# Minibinder variants against bacterial IhfB

IhfB target sequence: MNKLELISVLKQRADLTKTEAAEIVEIFFDSLTEALANDERVEIRGLCSFFIKEYKSYTGRNPKTGAKVTIPAKKLPFFKCGKELKERVDF

Starting binder sequence: GPDYENMSLDEALDEAAKTKEGIAAFLKKAGEVAKETGKEEEVALLLVIFLALAKKNGVKFSKEEVVRLLKENGFSKKITSTIEKVVDHLLSQ

All structures and outcomes here were predicted computationally, and none was tested in the lab.

## Mutant 1

Changing binder alanine 44 to lysine and isoleucine 49 to valine decreased predicted affinity relative to the starting design, the initial reference. In helix 3, Ala44 had rested against target Phe28, and Ile49 against target Leu6 and Val9. The mutant could not be placed reliably. A long, charged side chain beside an aromatic ring and a shortened hydrophobic contact were both plausible costs.

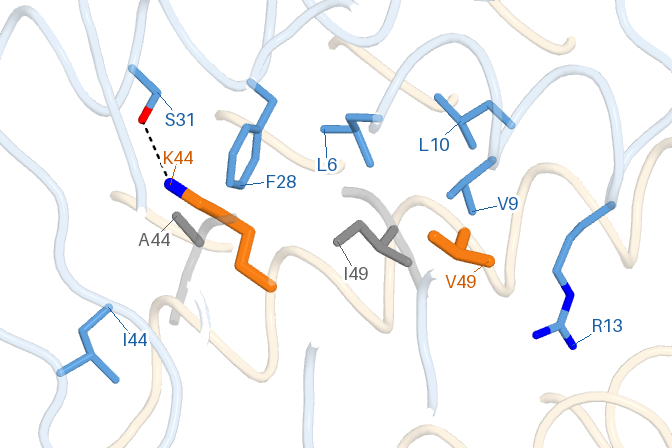
Alanine 44 to lysine and isoleucine 49 to valine, with old side chains gray, new ones orange, and target residues, including Leu6, Val9 and Phe28, blue. Only one of the repeated predictions is pictured each time, with dashes for its possible hydrogen bonds; the text goes by what most predictions agree on, which may be fewer bonds.

## Mutant 2

Leucine 13 to valine with threonine 82 to glutamine underperformed the reference in silico. Binder Leu13 had only grazed target Arg13, whereas Thr82 in helix 5 had nestled among target Phe28, Ser31 and Leu32, hydrogen bonding to the serine. No dependable binding mode emerged, perhaps because glutamine was too long for that niche.

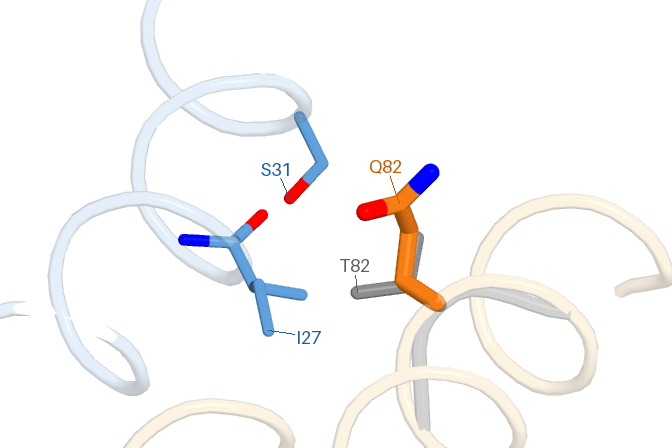
Threonine 82 to glutamine near target Ile27 and Ser31, with the old binder overlaid on the new pose.

## Mutant 3

Predicted affinity was lower with aspartate 10 to valine and lysine 29 to tryptophan. Binder Asp10 in helix 1 had brushed target Arg13, and Lys29 in helix 2 had no consistent partner. The mutant's placement was uncertain, and these sparse contacts did not explain the result.

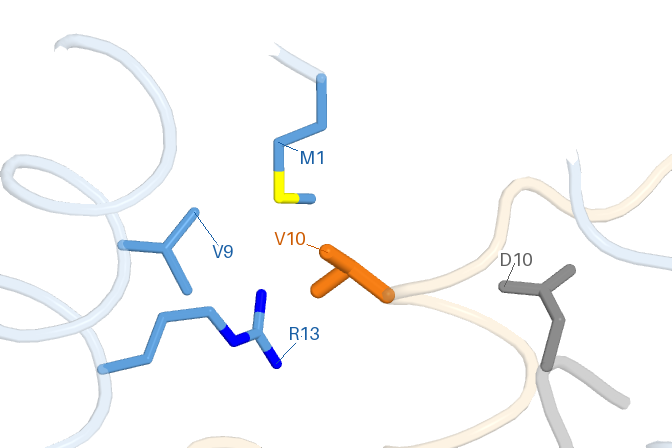
Aspartate 10 to valine near target Met1, Val9 and Arg13, with the old binder overlaid.

## Mutant 4

Lysine 29 to valine plus isoleucine 49 to aspartate gave a predicted loss. The complex became poorly defined. Position 49 was the likelier culprit, since a carboxylate is costly to bury against nonpolar partners such as target Leu6 and Val9.

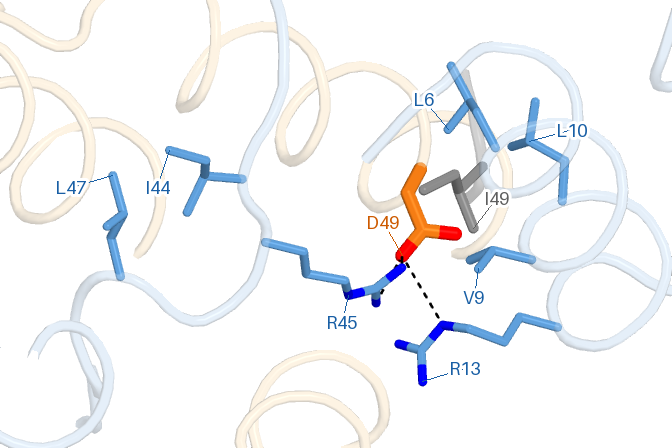
Isoleucine 49 to aspartate, with target residues including Leu6, Val9 and Arg13.

## Mutant 5

With leucine 13 to tryptophan and glutamine 93 to lysine, predicted affinity decreased. Both original residues were peripheral: Leu13 skimmed target Arg13, and the terminal Gln93 skimmed target Glu23. Lysine could in principle pair with that glutamate, but no trustworthy arrangement emerged, leaving the cause unclear.

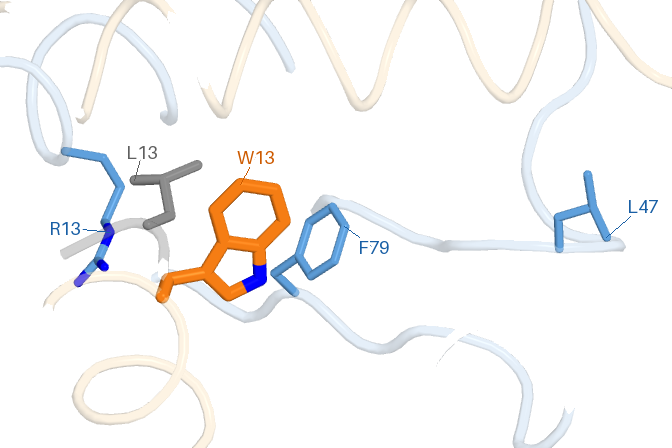
Leucine 13 to tryptophan, with target Arg13, Leu47 and Phe79.

## Mutant 6

Lysine 78 to alanine increased predicted affinity, and this mutant became the reference. Lys78 in helix 5 had leaned on target Leu32, while alanine lightly touched target Ala35 and Leu36. The binder shifted, bringing its Ile49 against target Leu10 and Arg13 and its Leu53 against target Ala14. It gave up packing between its Leu46 and target Phe79 and between its Lys56 and target Asp15, along with Thr82's hydrogen bond to target Ser31. Removing a long, charged residue from a nonpolar patch probably let the helices settle more comfortably.

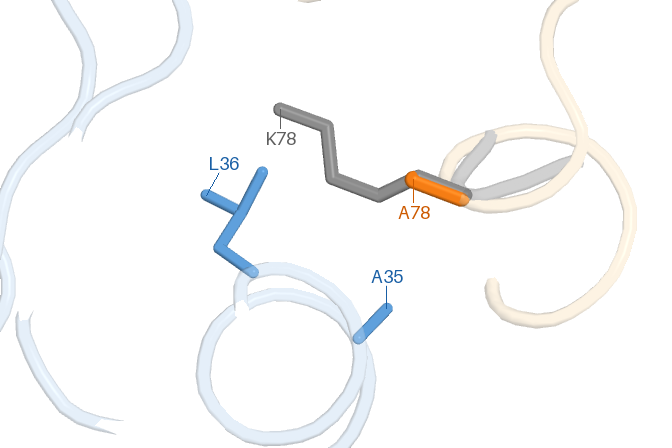
Lysine 78 to alanine near target Ala35 and Leu36, with the old binder overlaid.

## Mutant 7

Aspartate 14 to leucine caused a large predicted loss. Asp14 in helix 1 had formed a salt bridge with target Arg13, whereas leucine found no lasting partner. The binder moved and regained its Thr82 hydrogen bond to target Ser31, which apparently could not make up for removing the negative charge.

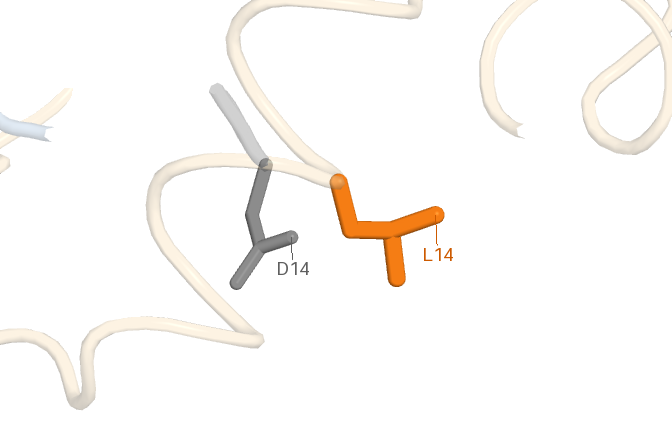
Aspartate 14 to leucine, with the old binder overlaid and no target residue near enough to draw.

## Mutant 8

Predicted affinity was far lower after changing alanine 78 to leucine and threonine 82 to tryptophan. These helix 5 residues had together faced target Phe28, Ser31, Leu32, Ala35 and Leu36, with Thr82 hydrogen bonding to the Leu32 backbone. The mutant had no convincing docking arrangement. Enlarging both likely crowded the surface, and tryptophan also lacks threonine's hydroxyl.

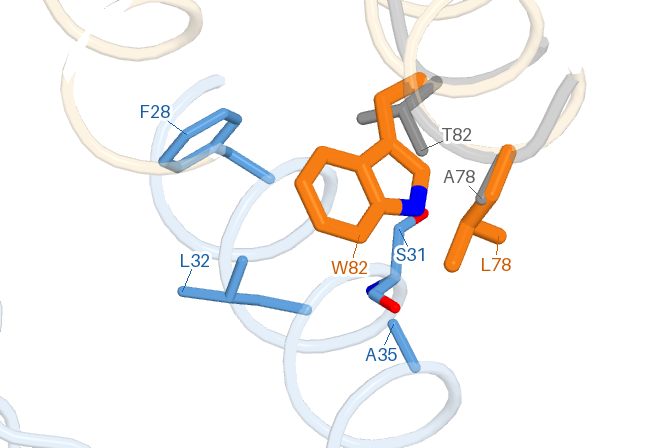
Alanine 78 to leucine and threonine 82 to tryptophan near target Phe28, Ser31, Leu32 and Ala35, with the old binder overlaid.

## Mutant 9

Aspartate 14 to glutamate with glutamate 40 to glutamine left predicted affinity about the same, so neither was kept. Binder position 40 had no regular target contact in either form. Glu14 did not maintain the bridge to target Arg13, but a shift restored binder Lys56's packing against target Asp15 and Thr82's hydrogen bond to target Ser31. Compared with leucine at 14, this suggested that an acidic residue mattered more than one particular salt bridge.

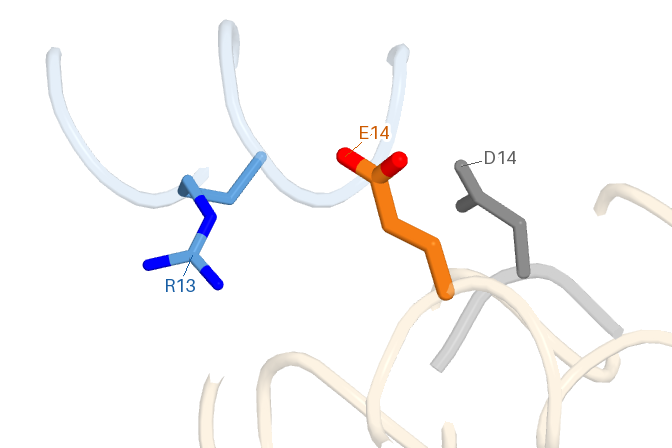
Aspartate 14 to glutamate, with target Arg13.

## Mutant 10

Isoleucine 49 to phenylalanine and alanine 52 to methionine together underperformed badly in silico. Binder Ile49 had lain against target Val9, Leu10 and Arg13, with Ala52 just reaching target Leu10, Ala14, Leu16 and Ile24. The mutant's orientation was unresolved. Two larger side chains may have propped helix 3 away from the target.

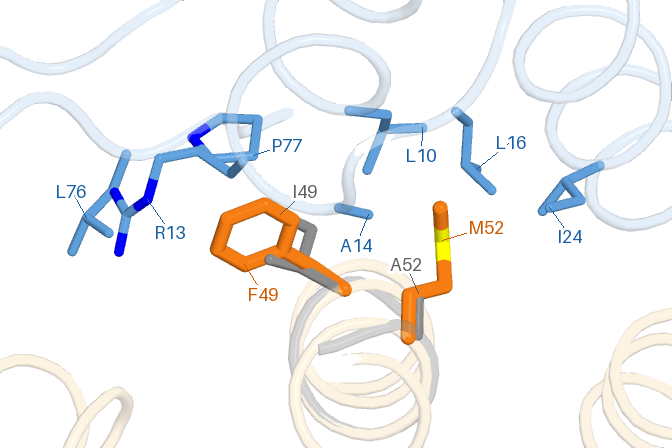
Isoleucine 49 to phenylalanine and alanine 52 to methionine near target Leu10, Arg13 and Ile24, with the old binder overlaid.

## Mutant 11

Glycine 38 to tryptophan with lysine 56 to leucine lowered predicted affinity. Binder loop position 38 traded a faint contact with target Arg45 for equally faint ones with target Leu85 and Val89. Leu56 packed against target Ala14 and Asp15 but could not supply lysine's hydrogen bond to the Asp15 backbone, and binder Leu53 lost contact with Ala14. Either loss, or reduced loop flexibility, could have contributed.

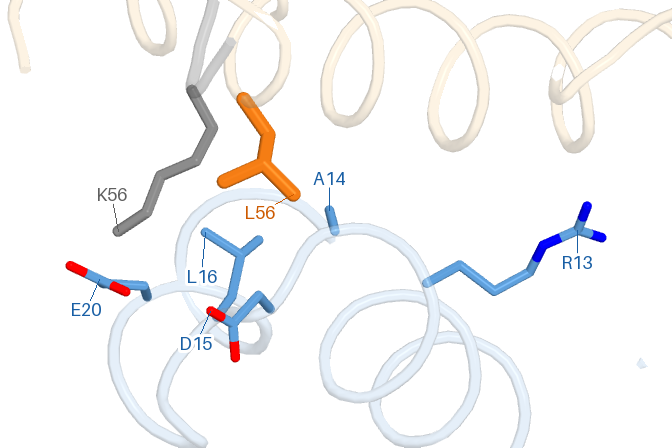
Lysine 56 to leucine, with target residues including Arg13, Ala14 and Asp15.

## Mutant 12

Predicted affinity decreased sharply with valine 48 to phenylalanine. Val48 in helix 3 had fitted against target Leu10 and Phe28, and afterwards the binder could not be positioned with confidence. Since both side chains are hydrophobic, the likely problem was too little room for a ring.

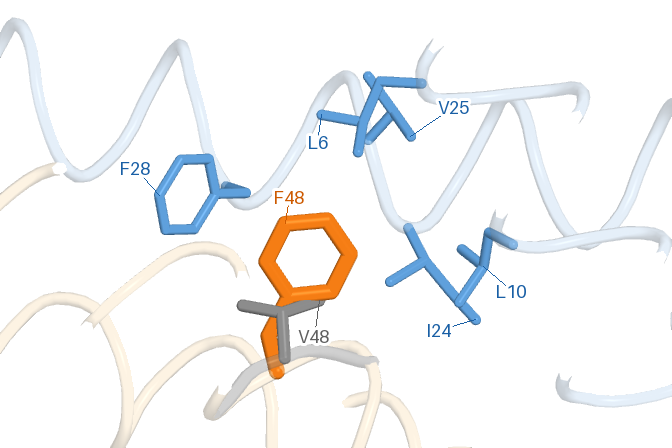
Valine 48 to phenylalanine near target Leu10, Ile24 and Phe28, with the old binder overlaid.

## Mutant 13

Leucine 53 to tyrosine produced a large predicted loss. Leu53 in helix 3 had contacted target Ala14, while the mutant yielded no reliable complex. A long, rigid ring may have prevented close approach there.

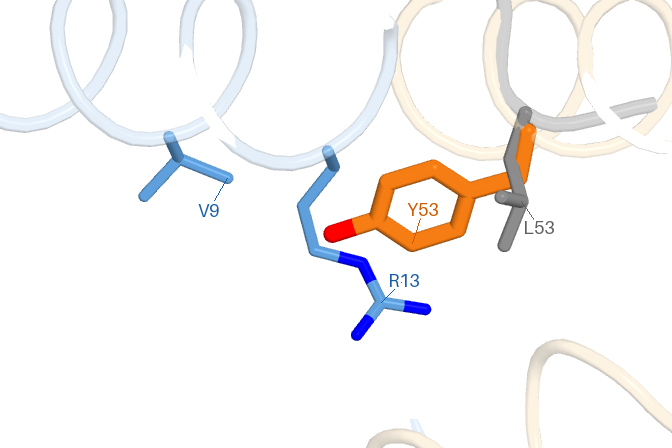
Leucine 53 to tyrosine near target Val9 and Arg13, with the old binder overlaid.

## Mutant 14

Leucine 46 to arginine with leucine 53 to valine produced a large predicted gain, and both were carried forward. Val53 lay against target Arg13, where leucine had met Ala14. As the binder repositioned, its Glu41 reached target Leu32 and its Lys56 packed against target Ala14 and Asp15. Lost were a salt bridge from binder Asp10 to target Arg13 and packing from Leu45 to target Leu6 and from Ile49 to target Leu10.

Binder position 46 had no persistent target contact before or after. Arginine might have suited a solvent-facing site, or the smaller valine might have improved the fit, but neither was tested alone.

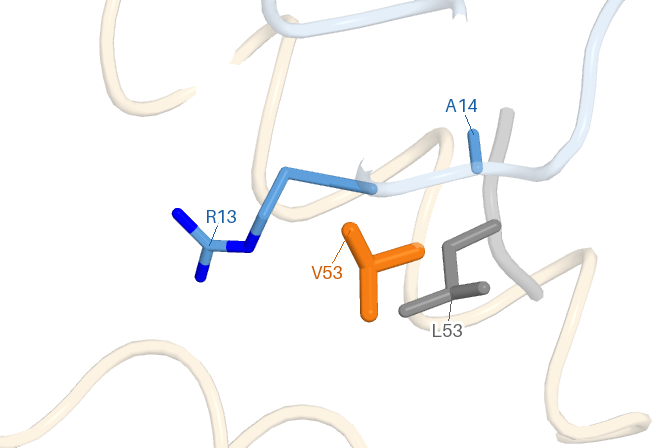
Leucine 53 to valine, with target Arg13 and Ala14.

## Mutant 15

Isoleucine 49 to methionine plus isoleucine 79 to leucine underperformed the new reference in silico. Binder Met49 kept contact with target Leu6 and Val9 but lost Met1, while Leu79 in helix 5 engaged target Leu32 more fully. Branched isoleucine may have filled site 49 better than flexible methionine, although every replacement there came with a second edit.

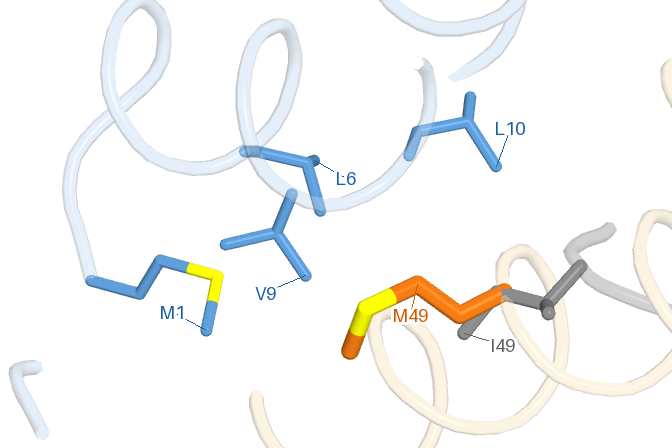
Isoleucine 49 to methionine, with target Met1, Leu6, Val9 and Leu10.

## Mutant 16

Changing valine 53 to tyrosine decreased predicted affinity. Tyrosine still lay against target Arg13, but the binder shifted. Having now trailed both leucine and valine, the aromatic side chain seemed too bulky for this position.

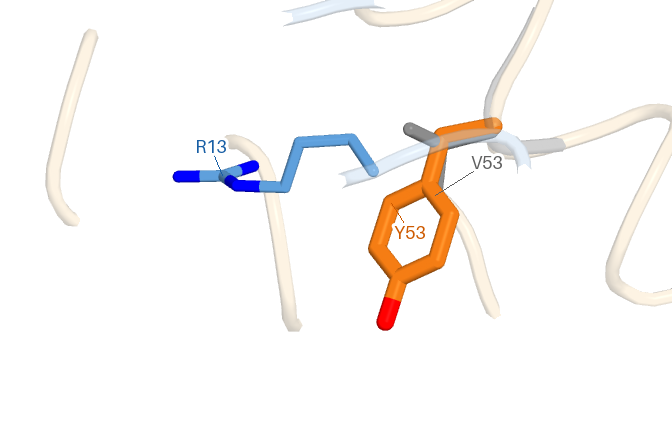
Valine 53 to tyrosine near target Arg13, with the old binder overlaid.

## Mutant 17

Predicted affinity was higher with glutamate 41 to threonine and leucine 45 to lysine, making this mutant the reference. In helix 3, Glu41 had pressed against target Leu32, whereas Thr41 only grazed it and Phe28. Binder Lys45 retained leucine's contacts with target Phe28 and Phe29, added Leu6, and hydrogen bonded to the target's Met1 backbone. Lysine's hydrocarbon stem and polar tip plausibly suited the edge of this hydrophobic patch, though the gain belonged to the pair of edits.

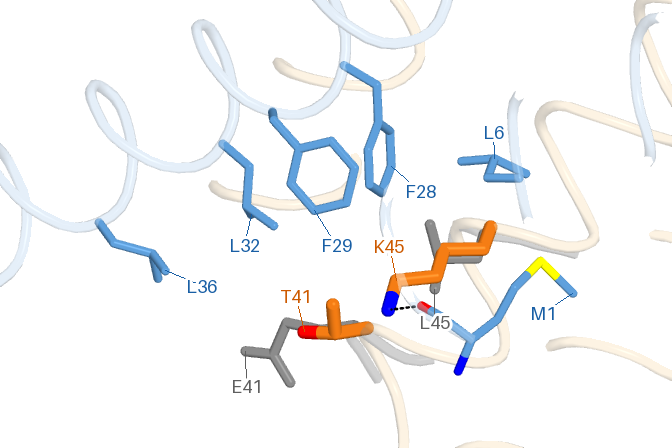
Glutamate 41 to threonine and leucine 45 to lysine, with target residues including Met1, Leu6, Phe28 and Phe29.

## Mutant 18

Alanine 78 to valine left predicted affinity essentially unchanged and was not kept. Binder Ala78 had contacted target Ala35, and valine also reached Leu36 and Asp39. However, binder Thr82 lost its hydrogen bond to the target's Leu32 backbone, and Ile83 parted from target Phe28, so the changes may have cancelled out.

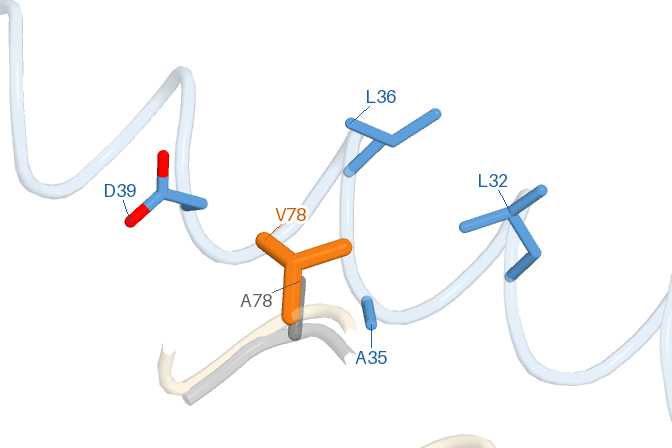
Alanine 78 to valine, with target Leu32, Ala35, Leu36 and Asp39.

## The best design and what the predictions favored

Mutant 17 was best overall, with far higher predicted affinity than the start. It carried glutamate 41 to threonine, leucine 45 to lysine, leucine 46 to arginine, leucine 53 to valine and lysine 78 to alanine.

Final binder sequence: GPDYENMSLDEALDEAAKTKEGIAAFLKKAGEVAKETGKETEVAKRLVIFLAVAKKNGVKFSKEEVVRLLKENGFSKAITSTIEKVVDHLLSQ

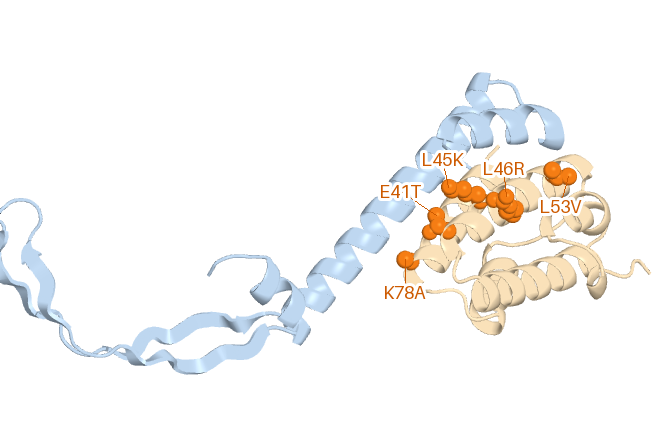
The final complex, with the target pale blue, the binder pale orange and side chains that differ from the start as orange spheres.

Binder helices 3 and 5 carried most of the confidently predicted interface. On helix 3, the predictions favored compact nonpolar residues: Ala44 and Val48 against target Phe28, Ile49 against target Met1, Leu6 and Val9, and Val53 against target Arg13 and Ala14. Binder Lys45 and Lys56 combined packing with hydrogen bonds to the target backbone.

On helix 5, they favored alanine or valine at 78 and threonine at 82. Binder Ile83 and Val86 also covered target Phe28, and His89 and Leu90 met target Ile24, though these four were never varied. On helix 1, they favored an acidic residue at 14, near target Arg13.

The clearest things to avoid in silico were aromatic rings at binder positions 48 and 53, leucine at 14 and lysine at 78. Paired edits also argued, less directly, against charge at 44 or 49 and extra bulk at 49, 52 or 82.